User: A lysine that normally carries biotin marks this site on the target, the biotin carboxyl carrier protein of acetyl-CoA carboxylase from Bacillota. What makes a 65-residue minibinder suit it?

Target: MGVTHEAPQPAKEGTLVLSPTVGVFYSAPSPDARPFVEVGDQVKKGDTLCIIEAMKLMNEIPAELDGTVAEICVGNGQVVEFNQPLFRIV

Starting binder: SMSPEEKLEFLIGLLLDRLEEFREAVREGDLERARQALENARMPYHAILNQIEEVRRALARRARQ

Structure prediction before any mutation:
């Protein structure tokens, strides 16, 4: 059997990376580039996870801790709000 | 929370900012900065194309209500 119904997963597992501002989420450094990260990737503190573009600035958002990307909460090109979850790192 | 139309307006503002940087750089003769500004404009441009579809879906949904 491939897919089964599993026990409910714990809420709030891992650490959320939140948007520091209203802006636009970009998963890659350019439209033609590969994403900085994908679900399942191992990251180290300091690794760039995304760019948030706001107010004439393109801000790289780094991982604040080592871990595995468990979820990418938003899509490339999506407008995000202050404190909106971007990633979950476990 | 922002409506789909408000998100589109926000994105348009970002594209216009990139184009203004381009125009300023050209006026100053800084062609490397101008090229980079135009390259950076590709990001909000593509985001706008996606957001137009979100607005279209919202308008269609409202028309059926």
């Amino acid at each position: 059997m491939g897919v089964t119904h599993e026990a409910p997963q714990p809420a709030k597992e891992g650490t959320l990376v939140l948007s520091p501002t209203v802006g636009v989420f970009y998963s890659a450094p350019s439209p033609d580039a590969r994403p900085f990260v994908e679900v399942g990737d191992q990251v180290k503190k300091g690794d760039t996870l995304c760019i948030i573009e706001a107010m004439k600035l393109m801000n790289e958002i780094p991982a604040e801790l080592d871990g595995t990307v468990a979820e990418i909460c938003v899509g490339n090109g999506q407008v995000v709000e202050f404190n909106q979850p971007l990633f979950r790192i476990v | 929370s922002m409506s789909p139309e408000e998100k589109l307006e926000f994105l348009i503002g970002l594209l216009l900012d990139r184009l203004e940087e381009f125009r300023e750089a050209v006026r100053e003769g800084d062609l490397e900065r101008a090229r980079q500004a135009l390259e950076n404009a590709r990001m909000p441009y593509h985001a706008i194309l996606n957001q137009i579809e979100e607005v279209r879906r919202a308008l269609a949904r409202r028309a059926r209500q």

Expert: That lysine is the target's Lys56, in a loop near its Glu53 and Met58. The binder lays two helices against the site, the first along the target's Val24, Val79 and Glu53, the second along its Tyr26, Pro31 and Met58. All structures and binding outcomes here are computer predictions, not measurements. Each mutant is compared with the working design, the best binder so far.

User: In the binder's first helix, Leu14 rests against the target's Val24 and Glu53. Does the Leu14Asp mutant hold on as well as before?

Expert: No, it is predicted to hold on less well. Asp14 puts a negative charge beside the target's negative Glu53, so repulsion is the likely cause. The binder's Asn40 and Met43 also lose touch with the target's Met58.

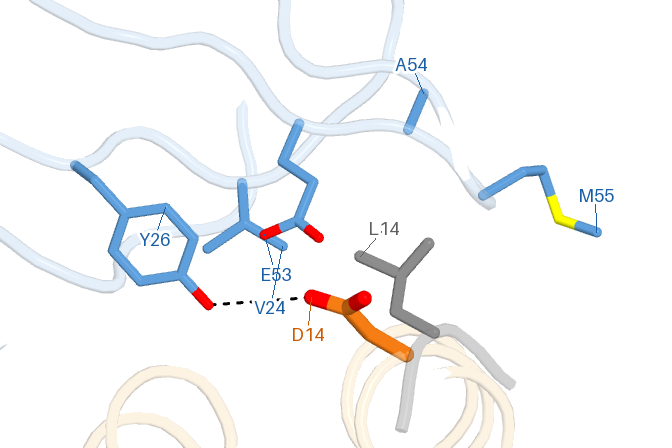
Leu14Asp near the target's Val24 and Glu53, with the old side chain gray, the new one orange and target residues blue. Throughout, dashed lines are the polar contacts of just the one model drawn; the text follows the consensus of the predictions, so the two can differ.

User: Asp17, on the same helix, just grazes the target's Lys56. In which direction does Asp17Glu push binding?

Expert: Predicted binding stays about where it is, so Asp17 remains. The longer glutamate forms a salt bridge with Lys56 and meets the target's Met55, but the binder's Met43 loses the target's Met58. Gain and loss may cancel.

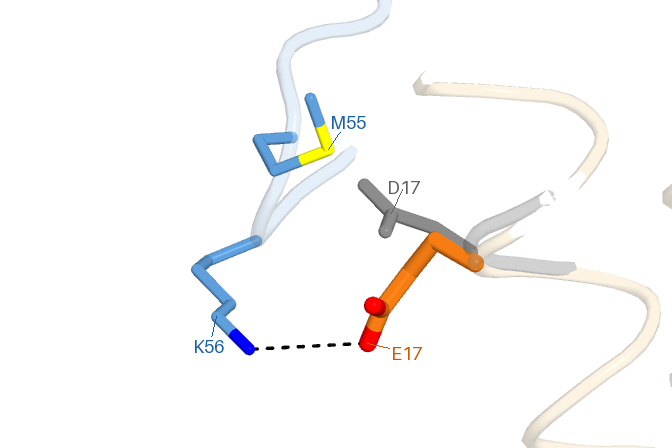
Asp17Glu with the target's Met55 and Lys56.

User: Arg18, also on the first helix, forms a salt bridge with the target's Glu53 and leans on Lys56. Does Arg18Trp improve, impair or maintain binding?

Expert: It likely improves it, and this mutant becomes the working design. Trp18 hydrogen-bonds to Glu53 and lies against Lys56 and Met58, while the binder's Glu21 gains a salt bridge with Lys56. Tryptophan probably suits this spot by combining a hydrogen-bond donor with a broad nonpolar face.

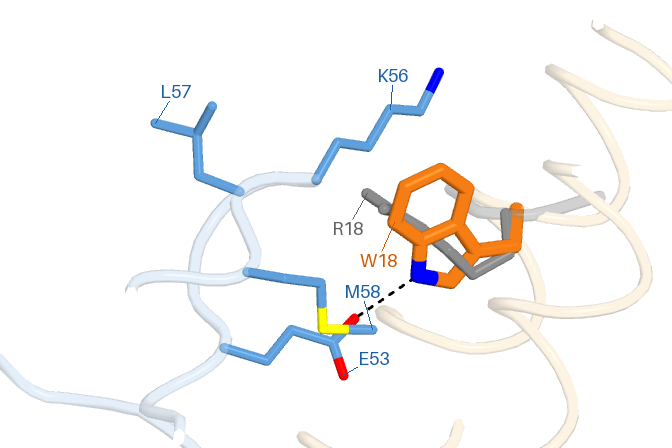
Arg18Trp with the target's Glu53, Lys56 and Met58.

User: In the second helix, Ala47 sits against the target's Gly77. Does Ala47Asn raise, lower or preserve binding?

Expert: It lowers predicted binding. Asn47 adds a hydrogen bond to the target's Tyr26, but the binder's Phe10 and Leu11 come off the target's Val24, and Trp18 comes off Met58. The larger side chain may nudge the binder out of place.

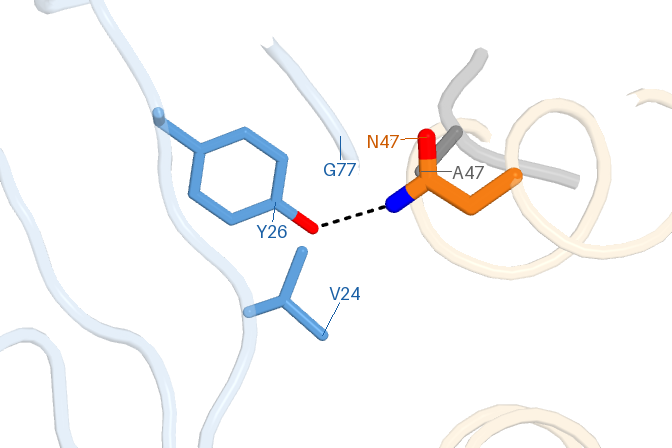
Ala47Asn with the target's Tyr26 and Gly77.

User: Met43, a turn earlier, spans the target's Tyr26, Pro29, Ser30, Pro31 and Met58. Is the grip as good with Met43Ala?

Expert: No, the predicted grip is far weaker. Ala43 reaches only Tyr26, and the binder's Trp18 and His46 lose the target's Met58 and Pro31, respectively. Methionine's long, flexible chain seems to fill a largely nonpolar patch and steady the surrounding contacts.

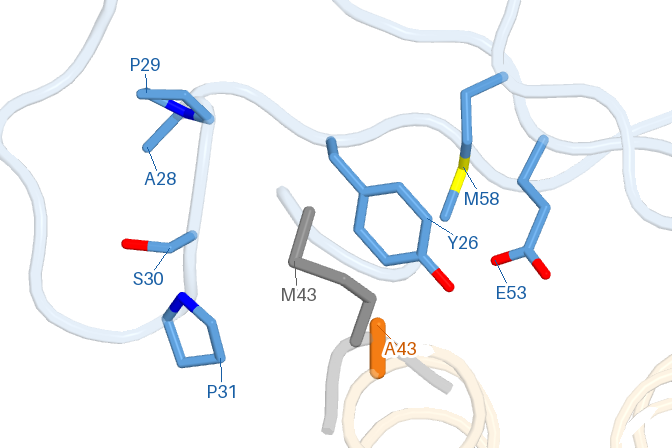
Met43Ala with the target's Tyr26, Pro29, Pro31 and Met58.

User: Its neighbor Arg42 lies on the target's Pro31 and forms a salt bridge with Asp32. Which way does Arg42Leu move binding?

Expert: Downward, in the prediction. Leu42 hardly reaches Pro31 and cannot pair with Asp32. This target loop probably favors arginine's length and positive charge.

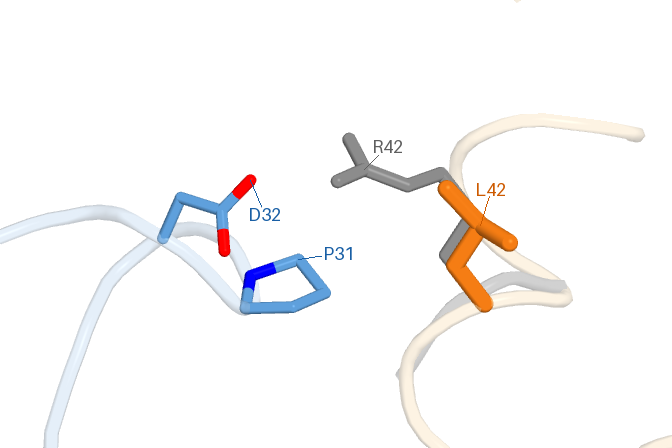
Arg42Leu with the target's Pro31 and Asp32.

User: Back to the binder's Leu14, still against the target's Val24 and Glu53. What is your estimate for Leu14Asn?

Expert: It likely improves binding, and Asn14 joins Trp18 in the working design. Asparagine gives up Val24 but hydrogen-bonds to Glu53. It is close to aspartate in size, so offering a donor instead of a negative charge plausibly explains their opposite outcomes, although aspartate was assessed with Arg18 present.

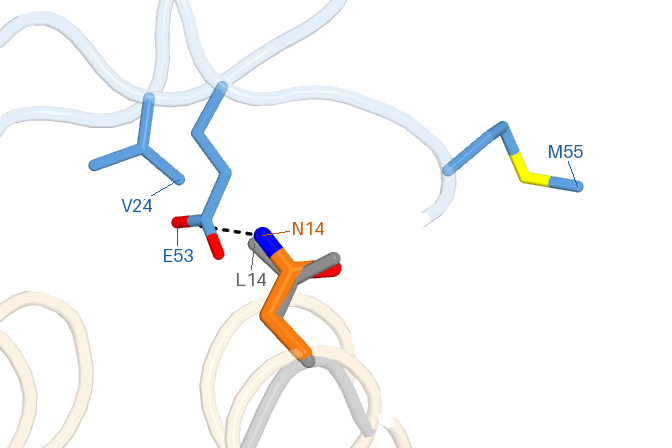
Leu14Asn with the target's Val24 and Glu53.

User: The binder's Trp18 hydrogen-bonds to the target's Glu53 and covers Lys56 and Met58. Does Trp18Leu raise, lower or preserve binding?

Expert: It lowers predicted binding sharply. Leu18 only brushes those residues and makes no hydrogen bond. A nonpolar side chain apparently needs more reach to be useful here.

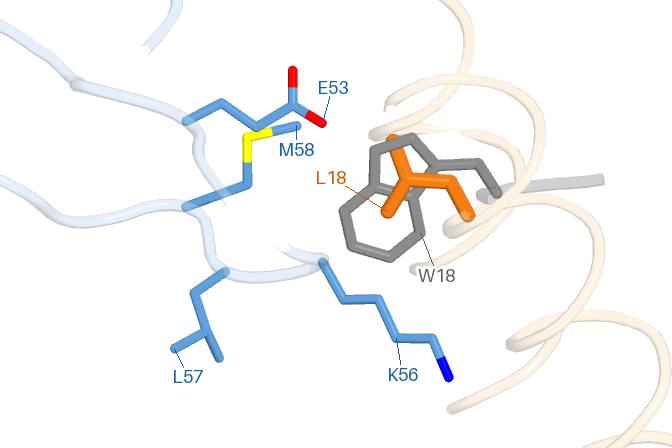
Trp18Leu with the target's Glu53, Lys56 and Met58.

User: Trp18Phe puts a different ring against those same target residues. Does that mutant hold on as well?

Expert: No, it is expected to hold on less well, though the drop is smaller than with leucine. Phe18 contacts Glu53 and Met58 but loses Lys56 and the hydrogen bond. An aromatic face seems to supply only part of what tryptophan offers.

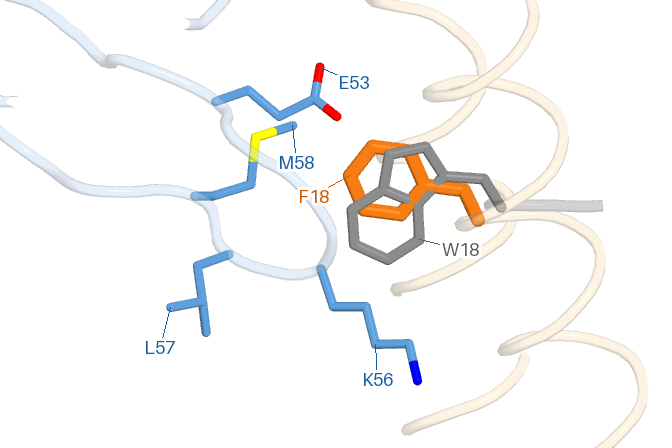
Trp18Phe with the target's Glu53, Lys56 and Met58.

User: Pro44, in the binder's second helix, touches the target's Glu53. Where does Pro44Tyr push binding?

Expert: Far downward, by prediction. No reliable bound arrangement emerges, so there are no new contacts to read. Tyrosine may be too large for the space proline occupies.

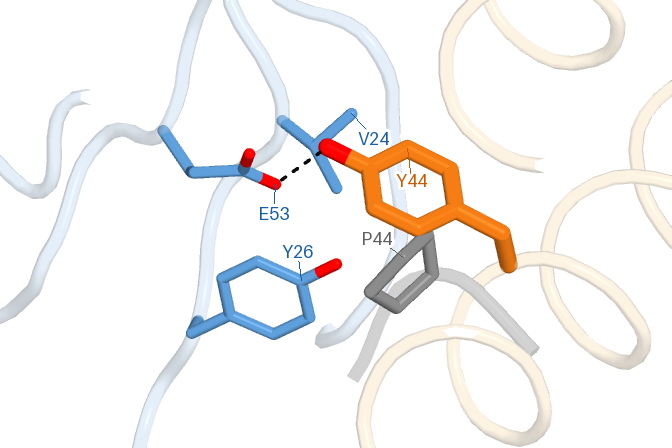
Pro44Tyr near the target's Val24, Tyr26 and Glu53.

User: Asn40, on that helix, rests on the target's Met58. Does Asn40Lys improve, impair or maintain binding?

Expert: It likely impairs it, so Asn40 stays. Lys40 still touches Met58, and the contacts do not explain the decline.

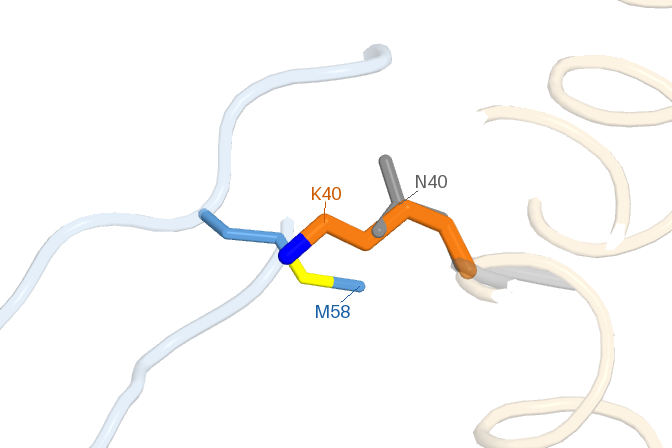
Asn40Lys with the target's Met58.

User: What does Pro44Phe do to binding, at that position beside the target's Glu53?

Expert: It lowers predicted binding greatly, again leaving the binder's placement uncertain. Phenylalanine lacks tyrosine's hydroxyl, which points to ring bulk, or the loss of proline's backbone constraint, as the shared problem.

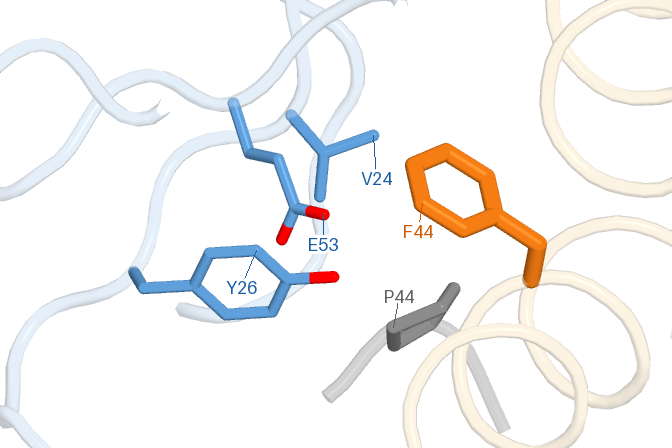
Pro44Phe near the target's Val24, Tyr26 and Glu53.

User: Early in the first helix, Lys7 lies against the target's Val79. Does Lys7Gln hold on as well?

Expert: Yes, and even better in the prediction, so the working design now carries Gln7, Asn14 and Trp18. Gln7 keeps the Val79 contact, while the binder's Leu11 loses Val79 and its Ala47 eases off the target's Gly77. A neutral side chain may sit more comfortably beside valine, but the contacts give no clear reason.

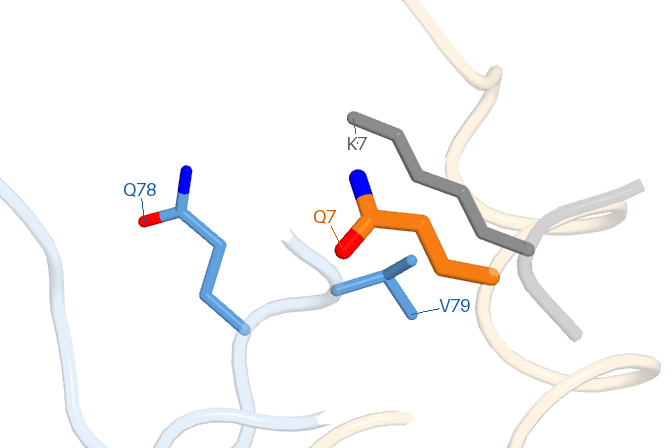
Lys7Gln with the target's Gln78 and Val79.

User: The binder's Arg42 still engages the target's Pro31 and Asp32. In which direction does Arg42Ile push binding?

Expert: Predicted binding goes down. Ile42 keeps the Pro31 contact but has no salt bridge. Together with the leucine result, this suggests that the charge pair with Asp32 matters.

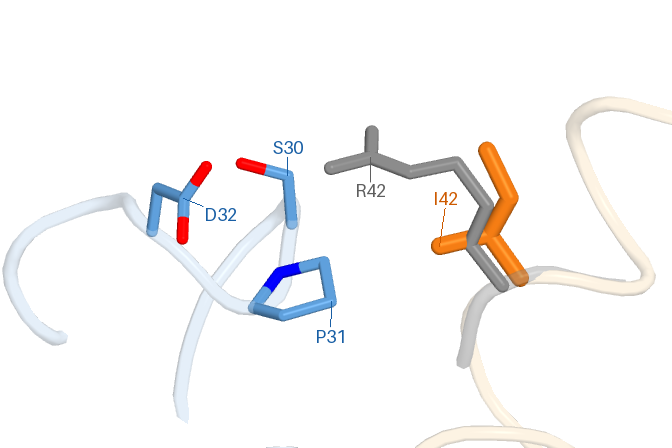
Arg42Ile with the target's Pro31 and Asp32.

User: The binder's Ala47 now only skims the target's Tyr26 and Gly77. What is your estimate for Ala47Lys?

Expert: It likely impairs binding severely, even though Lys47 presses against the target's Tyr26, Asn76 and Gly77. As with asparagine, added contact brings no benefit, perhaps because the helix lies too close to accommodate a larger side chain.

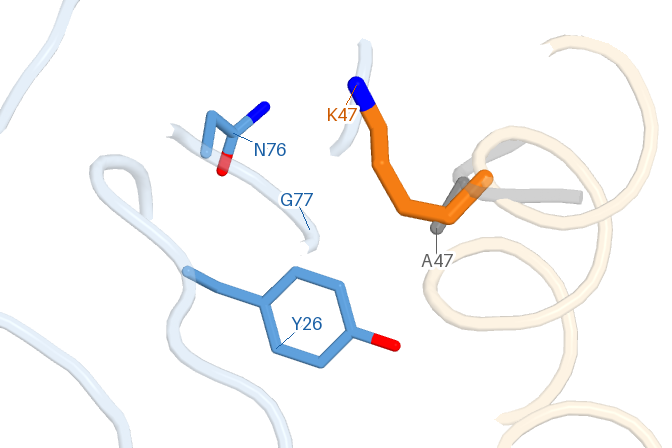
Ala47Lys with the target's Tyr26, Asn76 and Gly77.

User: Does Pro44Trp, replacing the proline that touches the target's Glu53, raise, lower or preserve binding?

Expert: It lowers predicted binding steeply, with no dependable bound structure. All three aromatic replacements behave alike, which fits a shortage of room, though a need for proline itself remains possible.

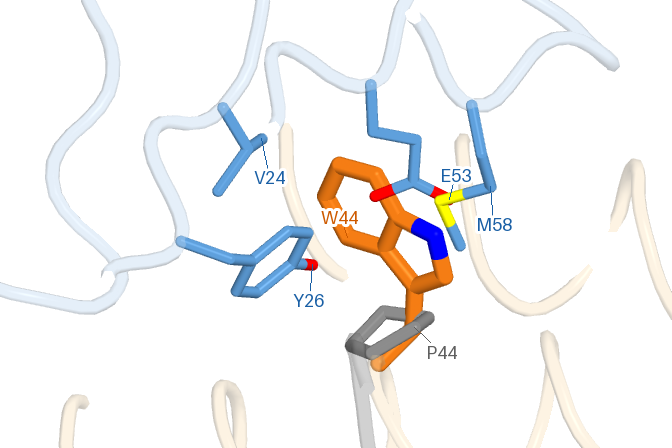
Pro44Trp laid onto the working design's pose, near the target's Val24, Tyr26, Glu53 and Met58.

User: With Gln7 present, the binder's Trp18 touches the target's Leu57 as well as Glu53, Lys56 and Met58. Does Trp18Phe hold on as well in this setting?

Expert: No, it is again predicted to hold on less well. Phe18 retains Lys56 this time, along with Glu53 and Met58, but misses Leu57. The hydrogen bond to Glu53 is lost in both settings, supporting a role for tryptophan's ring NH.

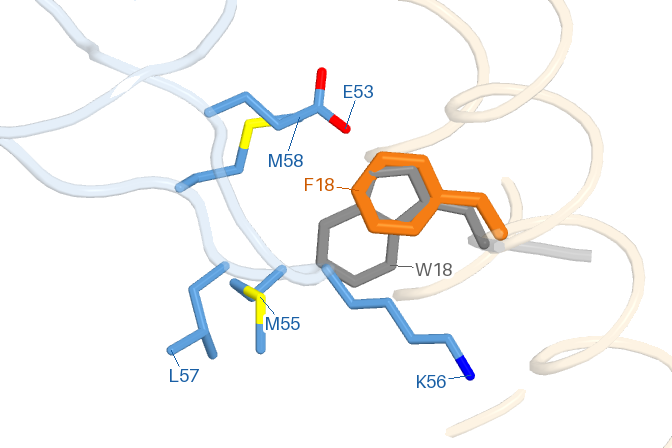
Trp18Phe with the target's Glu53, Lys56, Leu57 and Met58.

User: Leu59, late in the second helix, has no consistent contact with the target. Which way does Leu59Arg move binding?

Expert: Essentially nowhere, by prediction, and Leu59 stays. Arg59 makes no lasting contact either, so the position is probably too remote to matter.

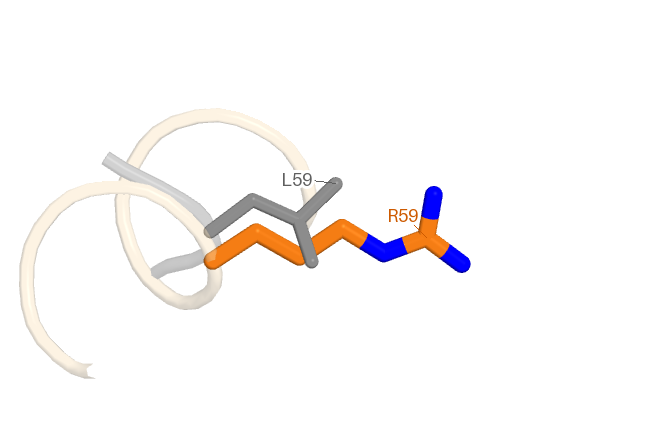
Leu59Arg, with no target residue close enough to be drawn.

User: The binder's Asp17 now rests against the target's Lys56. Does Asp17Asn improve, impair or maintain binding?

Expert: It likely maintains it, leaving the working design unchanged. Asn17 keeps the Lys56 contact. Since glutamate also makes little difference, neither charge nor a little extra length seems decisive here.

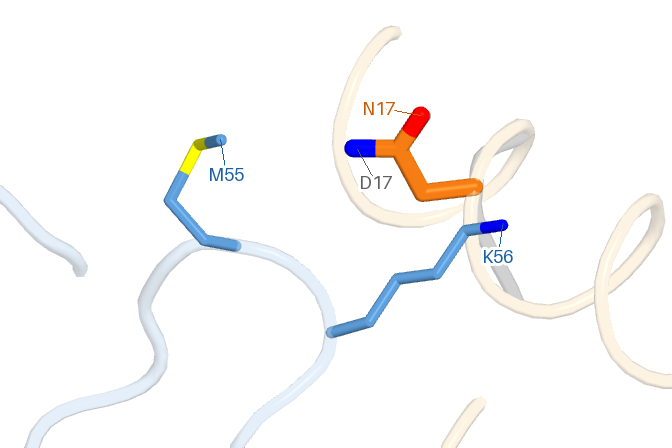
Asp17Asn with the target's Met55 and Lys56.

User: Which design comes out best overall?

Expert: Lys7Gln/Leu14Asn/Arg18Trp, which is predicted to bind far better than the starting design, with a confidently modelled interface.

Final binder: SMSPEEQLEFLIGNLLDWLEEFREAVREGDLERARQALENARMPYHAILNQIEEVRRALARRARQ

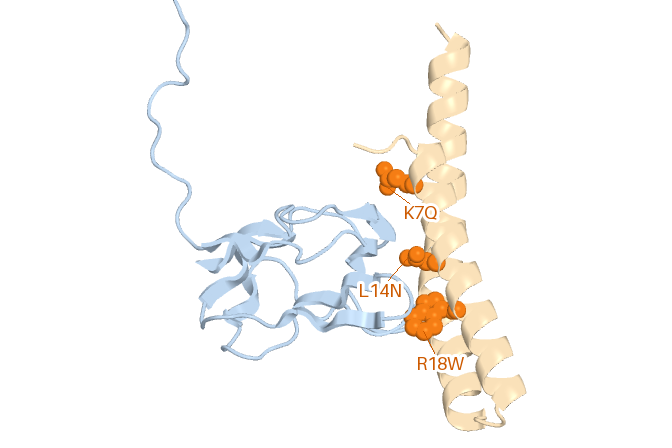
The final complex, with the target pale blue, the binder pale orange and the side chains at positions 7, 14 and 18 as orange spheres.

User: So what does this target want from a binder?

Expert: The predictions favor neutral hydrogen-bond donors around the target's Glu53, supplied by the binder's Asn14 and Trp18. Tryptophan also spreads across the target's Lys56, Leu57 and Met58. On the second helix, they favor a long nonpolar side chain at 43, against the target's Tyr26, Pro31 and Met58, and a positive arginine at 42, facing its Asp32.

Glutamine is preferred to lysine at binder position 7, and asparagine to lysine at 40, for unclear reasons. The binder's Phe10 and Leu11 cover the target's Val24, and its Glu21 pairs with Lys56, though no substitution tests them. Positions 17 and 59 tolerate the changes tried.

The predictions favor keeping the compact Pro44 and Ala47. They argue against aromatic rings at 44, larger side chains at 47, a negative charge at 14, uncharged replacements such as leucine or isoleucine at 42, and trimming Trp18 or Met43.